# A minibinder against an actinomycete plasmid activator

The starting design is a 63-residue minibinder that lays its second helix across the target, with its first helix and the connecting loop adding contacts alongside. The target is the plasmid replication, integration and excision activator from Actinomycetes, or possibly one domain of it.

Target sequence: MAIKEFIPVRFELVFPHGAYLNSEVMPVFAYEDGKKLGQAVHPETGERIWSVTVIDGDPELKAAQKAVTVKLIAGVQPVPPAAVPGSPFTPVEFTDMVVKPYVAESGFGGGRGRLTWTIQARDIVAATV

Starting binder sequence: DEEFVDELVREMRELLPKDADESEKVMFKRIARVIIEAYAEENGYSPEEEEAMLEEFFRRFGL

Predicted starting complex, target first:
């Protein structure tokens, strides 16, 4: 089924209004029976899994849909681009993106889940002008 | 391909609530475009055929 598998995709199709860095790049940990086992690894490549949050630049999205978590599959912790002098925003892009749609649970507990992406990529880099 | 669009409509029907707001519709359209473009590239459809599939898909949802 088309929506059950990850789809390779160009960055601009997922983020047509750009993406802006909103967190550090953090390790994703694996758990068994509630116990932390260590950093999660990608089942196909064995590479470590990292996580980063970005803000979708689309003005038509509500705040809950603007914050997007991207998983980075890389043996070494990806280093996000440096802050732009004089700007509070750090525009970024992702390389080798794959996506799969899913319905995310509302963070405020009262609303229905909202359609979004599960996103994986290999690196986070400075946006091109 | 009408069979692909029919199948995708069926799969995505429950992903767009009847009371969807504009933010939800934006995301729904974006996801549909990615899926249809990937299918068209994989199967060698022209840009015109890809656009036709997308237009038919949106028509089925009133978008």
């Amino acid at each position: 089924m088309a929506i059950k598998e990850f789809i390779p995709v160009r960055f601009e199709l997922v983020f047509p209004h750009g993406a802006y860095l909103n967190s550090e790049v953090m390790p994703v940990f694996a758990y068994e029976d509630g116990k932390k086992l260590g950093q999660a690894v990608h089942p196909e490549t064995g590479e470590r899994i990292w996580s980063v949050t970005v803000i979708d630049g689309d003005p038509e999205l509500k705040a809950a849909q603007k914050a997007v978590t991207v998983k980075l599959i890389a043996g070494v912790q990806p280093v996000p681009p440096a802050a732009v002098p004089g700007s509070p925003f750090t525009p970024v892009e992702f390389t080798d993106m794959v996506v799969k749609p899913y319905v995310a649970e509302s963070g405020f507990g009262g609303g229905r889940g909202r359609l979004t992406w599960t996103i994986q990529a290999r690196d986070i880099v400075a946006a091109t002008v | 391909d009408e069979e692909f669009v029919d199948e995708l409509v069926r799969e995505m029907r429950e992903l767009l609530p009847k009371d969807a707001d504009e933010s939800e519709k934006v995301m729904f359209k974006r996801i549909a475009r990615v899926i249809i473009e990937a299918y068209a590239e994989e199967n060698g459809y022209s840009p015109e055929e890809e656009e036709a599939m997308l237009e038919e898909f949106f028509r089925r949802f009133g978008l």

The binder's Met27, Phe28, Ile31 and Val34 cover a largely hydrophobic patch around the target's Leu115 and Trp117. Charged residues flank them: the binder's Arg30 meets the target's Asp56 and Asp58, while acidic side chains in and near the binder's loop face the target's Lys62, Arg112 and Arg114.

Every structure and every effect on binding described here is a computed prediction, not a measurement. Each design adds one mutation to the best design so far and is compared with it.

## The loop and the start of helix 2

The first design carries Asp21Tyr, at a loop position where the aspartate forms salt bridges with the target's Lys62 and Arg114. This is expected to hurt badly, and the binder can no longer be placed on the target with confidence. A bulky, neutral ring is probably a poor substitute for a carboxylate between positive charges.

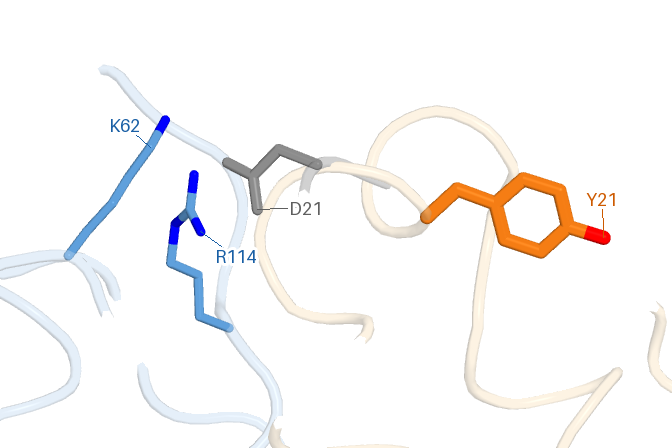
Asp21Tyr overlaid on the earlier pose, with the old side chain in gray, the new one in orange and the target's Lys62 and Arg114 in blue. The close-ups each come from a single predicted structure, whose polar contacts are dashed; some don't hold up in repeat predictions, and the text doesn't count them.

Ser23Glu replaces a serine that rests against the target's Leu61 and Lys62 and hydrogen-bonds to its Gln65 and Lys62 backbone. Predicted binding hardly changes, so the serine stays. The glutamate pairs with the target's Lys62 and Arg114, but the binder's Asp21 loses its bridge to that lysine, and binder Val26 leaves target Glu60 and Leu61. Gains and losses seem to cancel.

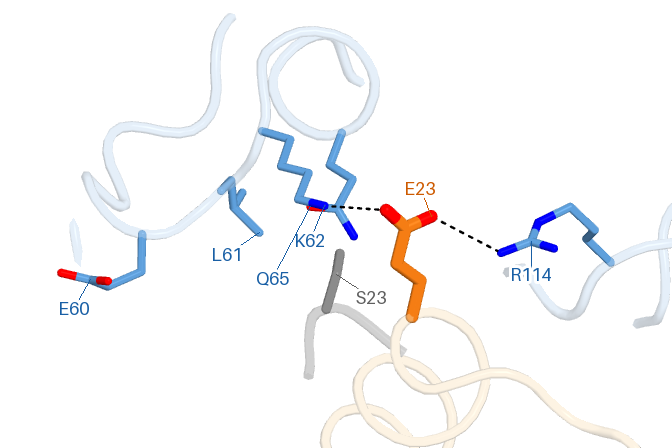
Ser23Glu with the target's Glu60, Leu61, Lys62, Gln65 and Arg114.

A turn further along, Val26Ile enlarges the side chain lying against the target's Glu60 and Leu61. The mutation is expected to help, and this becomes the best design so far. Isoleucine has the same neighbors, so its extra carbon may simply fill the space beside them better.

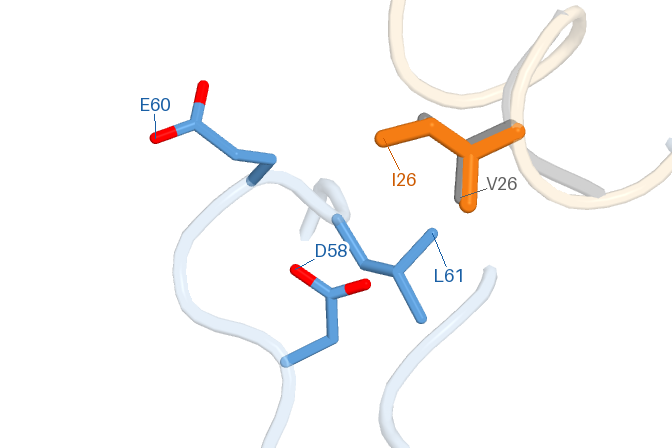
Val26Ile beside the target's Asp58, Glu60 and Leu61.

## The hydrophobic patch and its borders

Val34Tyr alters a helix 2 residue nestled among the target's Ile7, Val9, Leu13 and Trp117. It is expected to hurt a great deal. The tyrosine keeps target Leu13 and hydrogen-bonds to the backbone of target Pro8, but gives up the other packing, and the binder shifts, losing contacts with target Lys62. The site appears too tight for the ring.

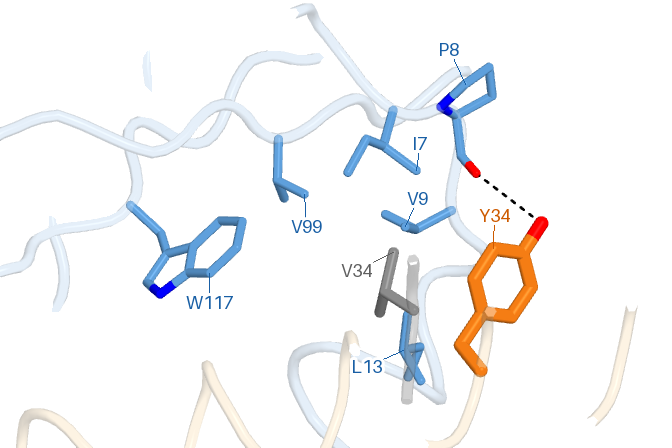
Val34Tyr among the target's Ile7, Pro8, Val9, Leu13, Val99 and Trp117.

The binder's Glu24 forms a salt bridge with the target's Arg112 and leans on its Arg114. Glu24Phe is expected to hurt severely, and no reliable arrangement of the complex emerges. As at binder position 21, the likely cause is trading a complementary charge for an aromatic ring beside basic residues.

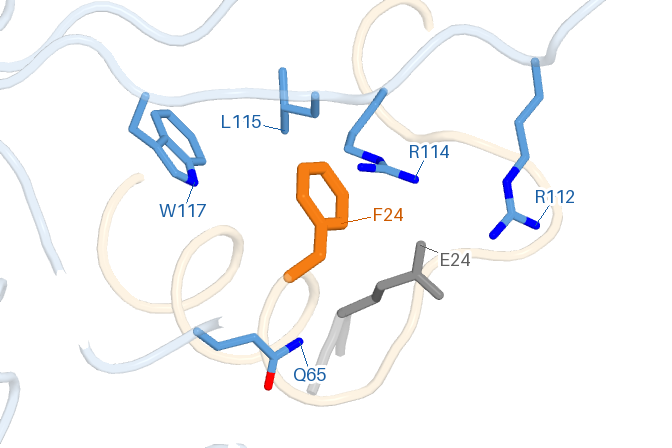
Glu24Phe with the target's Gln65, Arg112, Arg114, Leu115 and Trp117.

On helix 1, Glu11Tyr replaces a residue touching the target's Met1 and Ile3. The change is expected to hurt. The ring reaches the target's Ile3, Ile7 and Pro101 and hydrogen-bonds to its Glu5 backbone, but the binder moves, and its Asp21 and Ser23 lose their polar links to target Lys62. The local gains may come at the expense of the fit elsewhere.

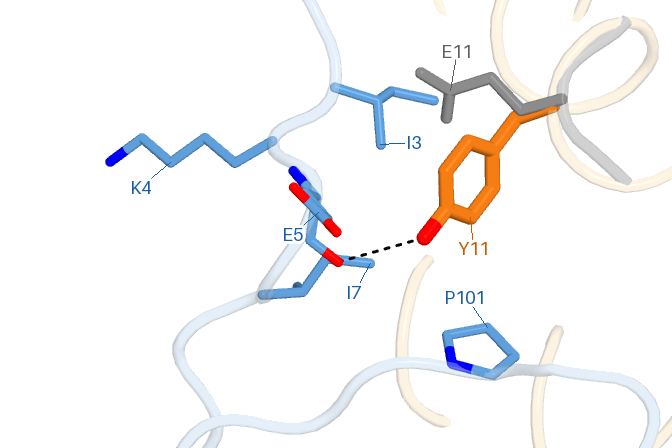
Glu11Tyr near the target's Ile3, Lys4, Glu5, Ile7 and Pro101, with the old binder overlaid on the new pose.

Phe28His exchanges one ring for another against the target's Leu115, and is expected to hurt binding. Histidine still touches that leucine, so the contacts alone do not explain the result. A smaller, more polar ring plausibly covers a hydrophobic side chain less well.

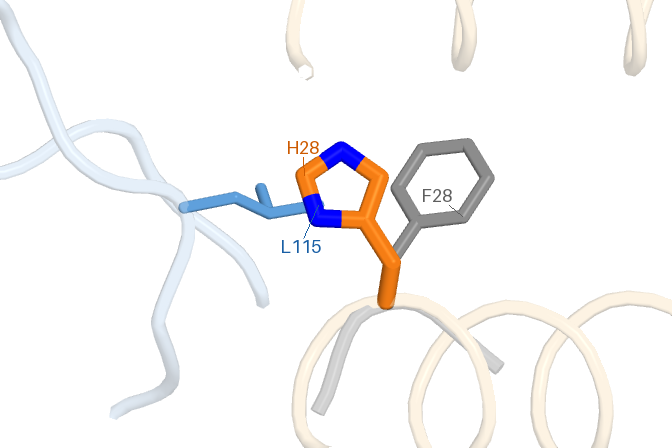
Phe28His next to the target's Leu115.

In the loop, Asp19Pro replaces an aspartate that pairs with the target's Arg112. This mutation is expected to hurt. Proline only grazes the arginine, and the binder's Pro17 loses contact with it, although binder Leu15 gains some packing. The missing charge, a stiffer loop or both could be responsible.

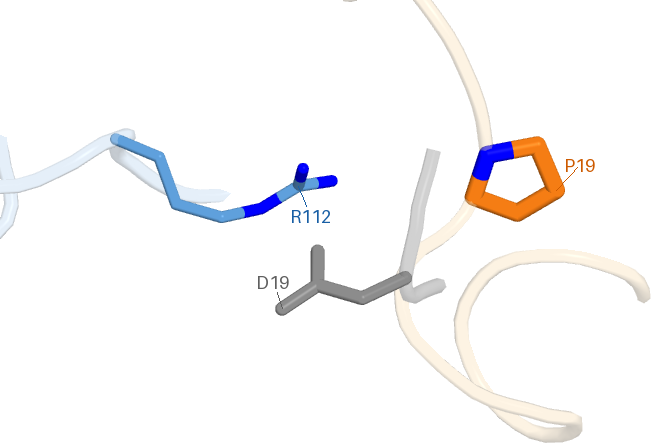
Asp19Pro and the target's Arg112, with the old binder overlaid on the new pose.

Leu15Val shortens a helix 1 side chain that meets the target's Leu115. It is expected neither to help nor to hurt, and is not kept. Valine retains that contact and also touches the target's Ile3 and Val103, which suggests some latitude in the shape of the aliphatic side chain here.

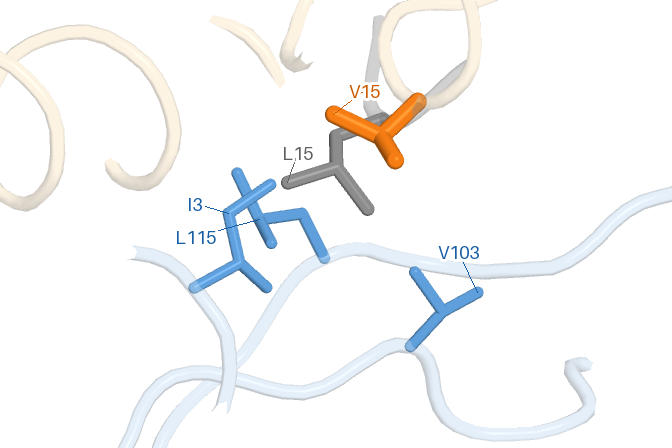
Leu15Val with the target's Ile3, Val103 and Leu115.

The binder's Met27 lies along the target strand bearing Leu115, Thr116 and Trp117. Shortening it with Met27Thr is expected to hurt. Threonine hydrogen-bonds to the target's Gln65 but reaches only Leu115 on the strand, and contacts with target Lys62 are lost too. The position seems to need methionine's long, nonpolar reach.

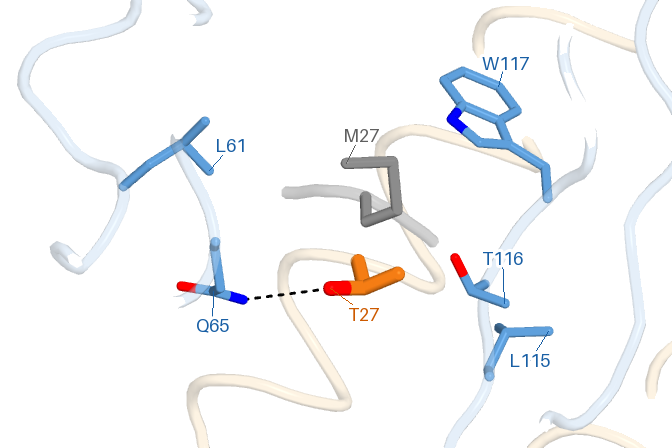
Met27Thr with the target's Leu61, Gln65, Leu115, Thr116 and Trp117.

## Facing the target's acidic stretch

Glu22Val changes a residue early in helix 2 that has no consistent contact with the target. It is expected to help, and joins Val26Ile in the best design so far. The valine settles against the target's Glu60. Further along, binder Ile35 trades target Ile3 for Ala2, and binder Glu37 picks up target Leu13. The benefit may come from the new packing, from removing a negative charge near target Glu60, or from both.

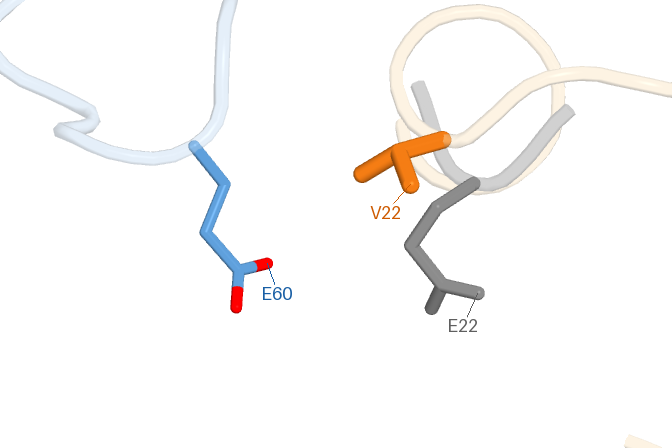
Glu22Val beside the target's Glu60.

Arg30Gln replaces an arginine that bridges to the target's Asp56 and Asp58, hydrogen-bonds to its Val14 backbone and lies against its Pro16 and Trp117. The mutation is expected to hurt greatly, leaving the binder's placement uncertain. Shorter and uncharged, glutamine presumably cannot reproduce this network.

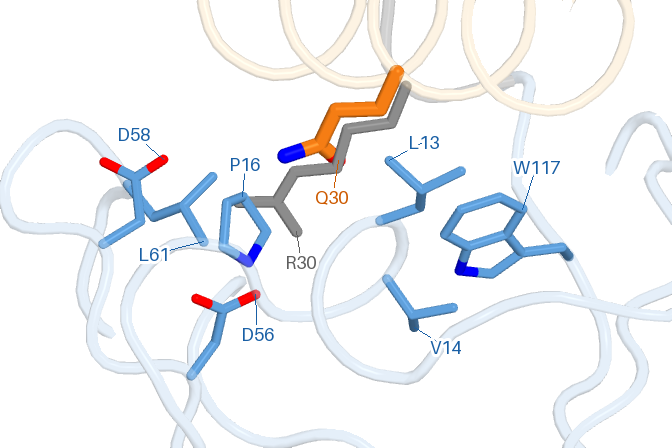
Arg30Gln overlaid on the earlier pose, with the target's Leu13, Val14, Pro16, Asp56, Asp58, Leu61 and Trp117.

## Along the contact face of helix 2

Ile31Val trims a side chain seated on the target's Pro101, Leu115, Thr116 and Trp117. Essentially no change in binding is expected, and isoleucine is retained. Valine keeps all of these except Thr116, apparently preserving the hydrophobic packing that matters.

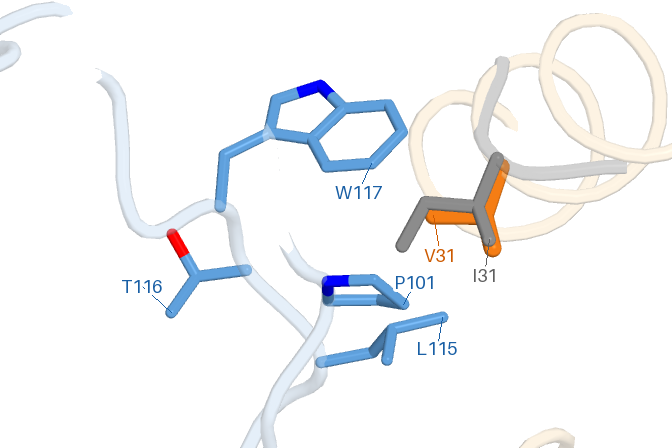
Ile31Val against the target's Pro101, Leu115, Thr116 and Trp117.

Met27Ser returns to the methionine that spans the target's Leu115, Thr116 and Trp117. This is expected to hurt badly, and the complex cannot be modelled with confidence. Serine offers even less nonpolar surface than threonine, which fits the idea that the strand needs a long hydrophobic partner.

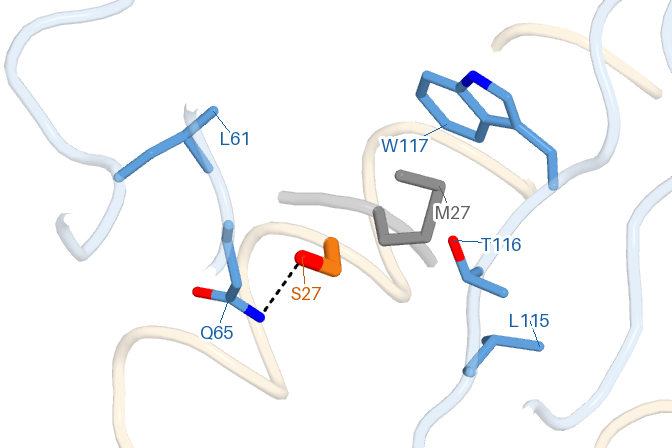
Met27Ser with the target's Leu61, Gln65, Leu115, Thr116 and Trp117.

With Ile31Tyr, a ring takes the isoleucine's seat on the target's Pro101, Leu115, Thr116 and Trp117. It is expected to hurt substantially. Tyrosine hydrogen-bonds to the target's Leu115 backbone but leaves its Pro101. Binder Glu24 also loses its bridge to target Arg112, and binder Arg30 comes off target Trp117. Since valine is tolerated, excess bulk is the likely problem.

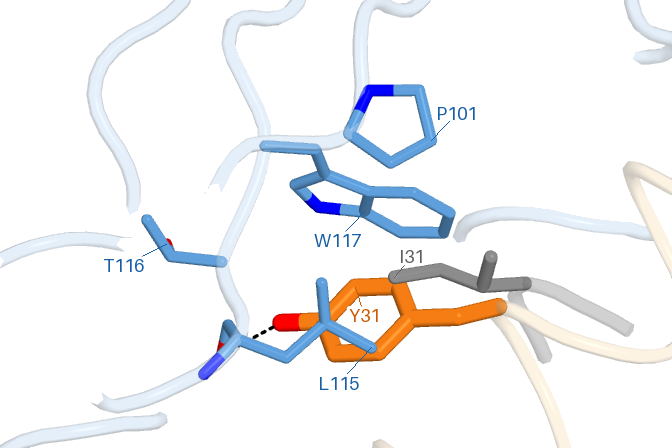
Ile31Tyr against the target's Pro101, Leu115, Thr116 and Trp117.

Ile26Lys puts a positive charge where isoleucine rests on the target's Glu60 and Leu61. Despite the nearby acid, it is expected to hurt severely. Lysine forms no lasting contact with the target, and binder Ile35 loses target Ala2. Taken with valine and isoleucine, this suggests that the site rewards nonpolar packing over charge pairing.

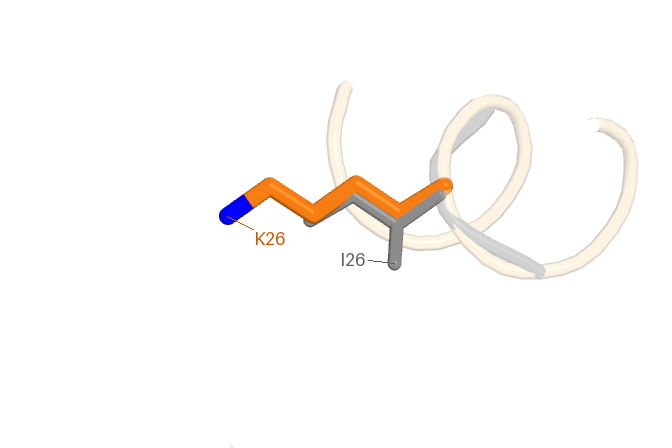
Ile26Lys with the old binder overlaid on the new pose and no target residues drawn.

## The far end of helix 2

Ile35Leu reshapes a side chain that now touches the target's Ala2. Binding is expected to stay about the same, so the mutation is left behind. Leucine meets the target's Ile3 and Ile7 instead, while binder Glu11 loses target Met1 and binder Ile31 loses target Thr116. Either isomer seems to serve at this edge.

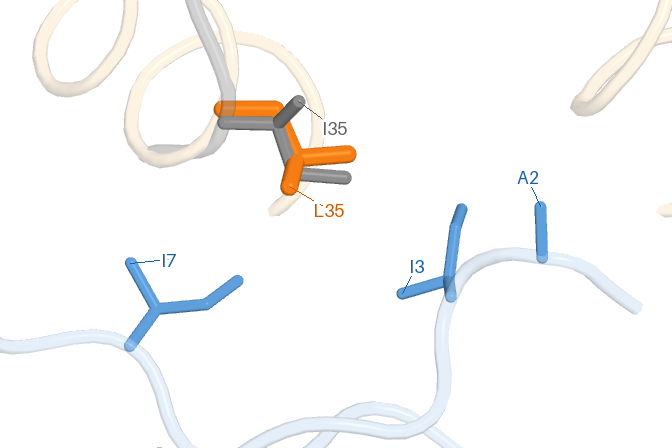
Ile35Leu with the target's Ala2, Ile3 and Ile7.

Glu37Asn replaces a glutamate that forms a salt bridge with the target's Arg10 and touches its Leu13. The mutation is expected to help, and is carried forward. Asparagine keeps the leucine contact and gives up the salt bridge, so the contacts do not explain the gain.

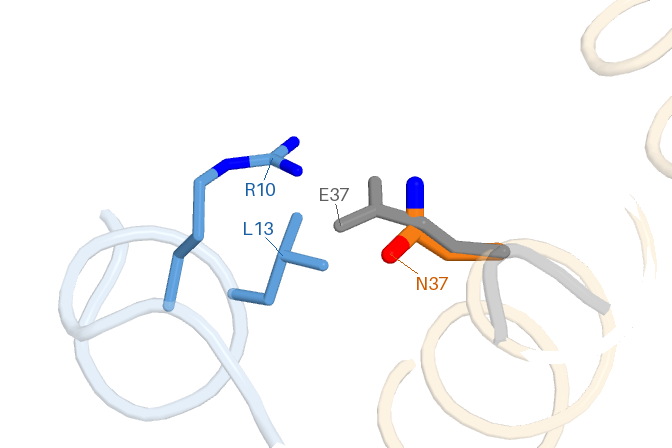
Glu37Asn beside the target's Arg10 and Leu13.

## The interface as a whole

The best design overall is Glu22Val/Val26Ile/Glu37Asn. It is predicted to bind far better than the start, with a confidently modelled interface in which the binder's Glu41 pairs with target Arg10 and the binder's Arg33 rests on target Leu13.

Final binder sequence: DEEFVDELVREMRELLPKDADVSEKIMFKRIARVIINAYAEENGYSPEEEEAMLEEFFRRFGL

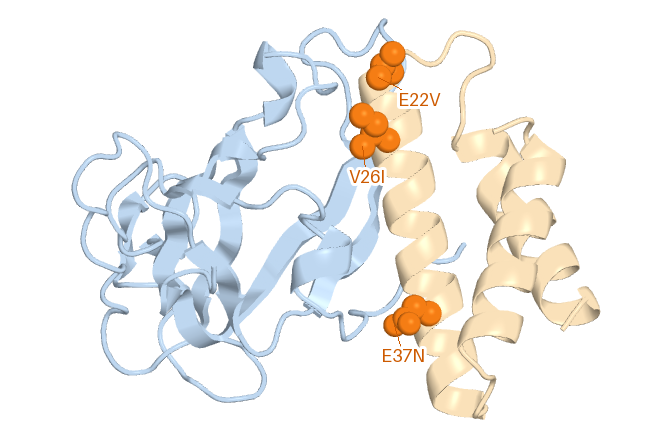
The final complex, with the target in pale blue, the binder in pale orange and the side chains of Glu22Val/Val26Ile/Glu37Asn as orange spheres.

The predictions favor a closely fitted hydrophobic face over the target's Leu115 and Trp117. On the binder, that means a long methionine at 27, phenylalanine at 28, isoleucine or valine at 31 and a compact valine at 34. Around this face they favor complementary charges: binder Arg30 for the target's Asp56 and Asp58, and binder Asp19, Asp21 and Glu24 for its Lys62, Arg112 and Arg114.

The predicted gains lie at the margins, with valine at binder position 22 and isoleucine at 26 against target Glu60, and asparagine at 37. Binder positions 15 and 35 tolerate modest aliphatic swaps. The predictions disfavor tyrosine at binder positions 11, 31 and 34, short polar residues at 27, histidine at 28, lysine at 26, and loss of the charges at 19, 21, 24 or 30. A new hydrogen bond is not expected to make up for disturbing the fit along the rest of the helix.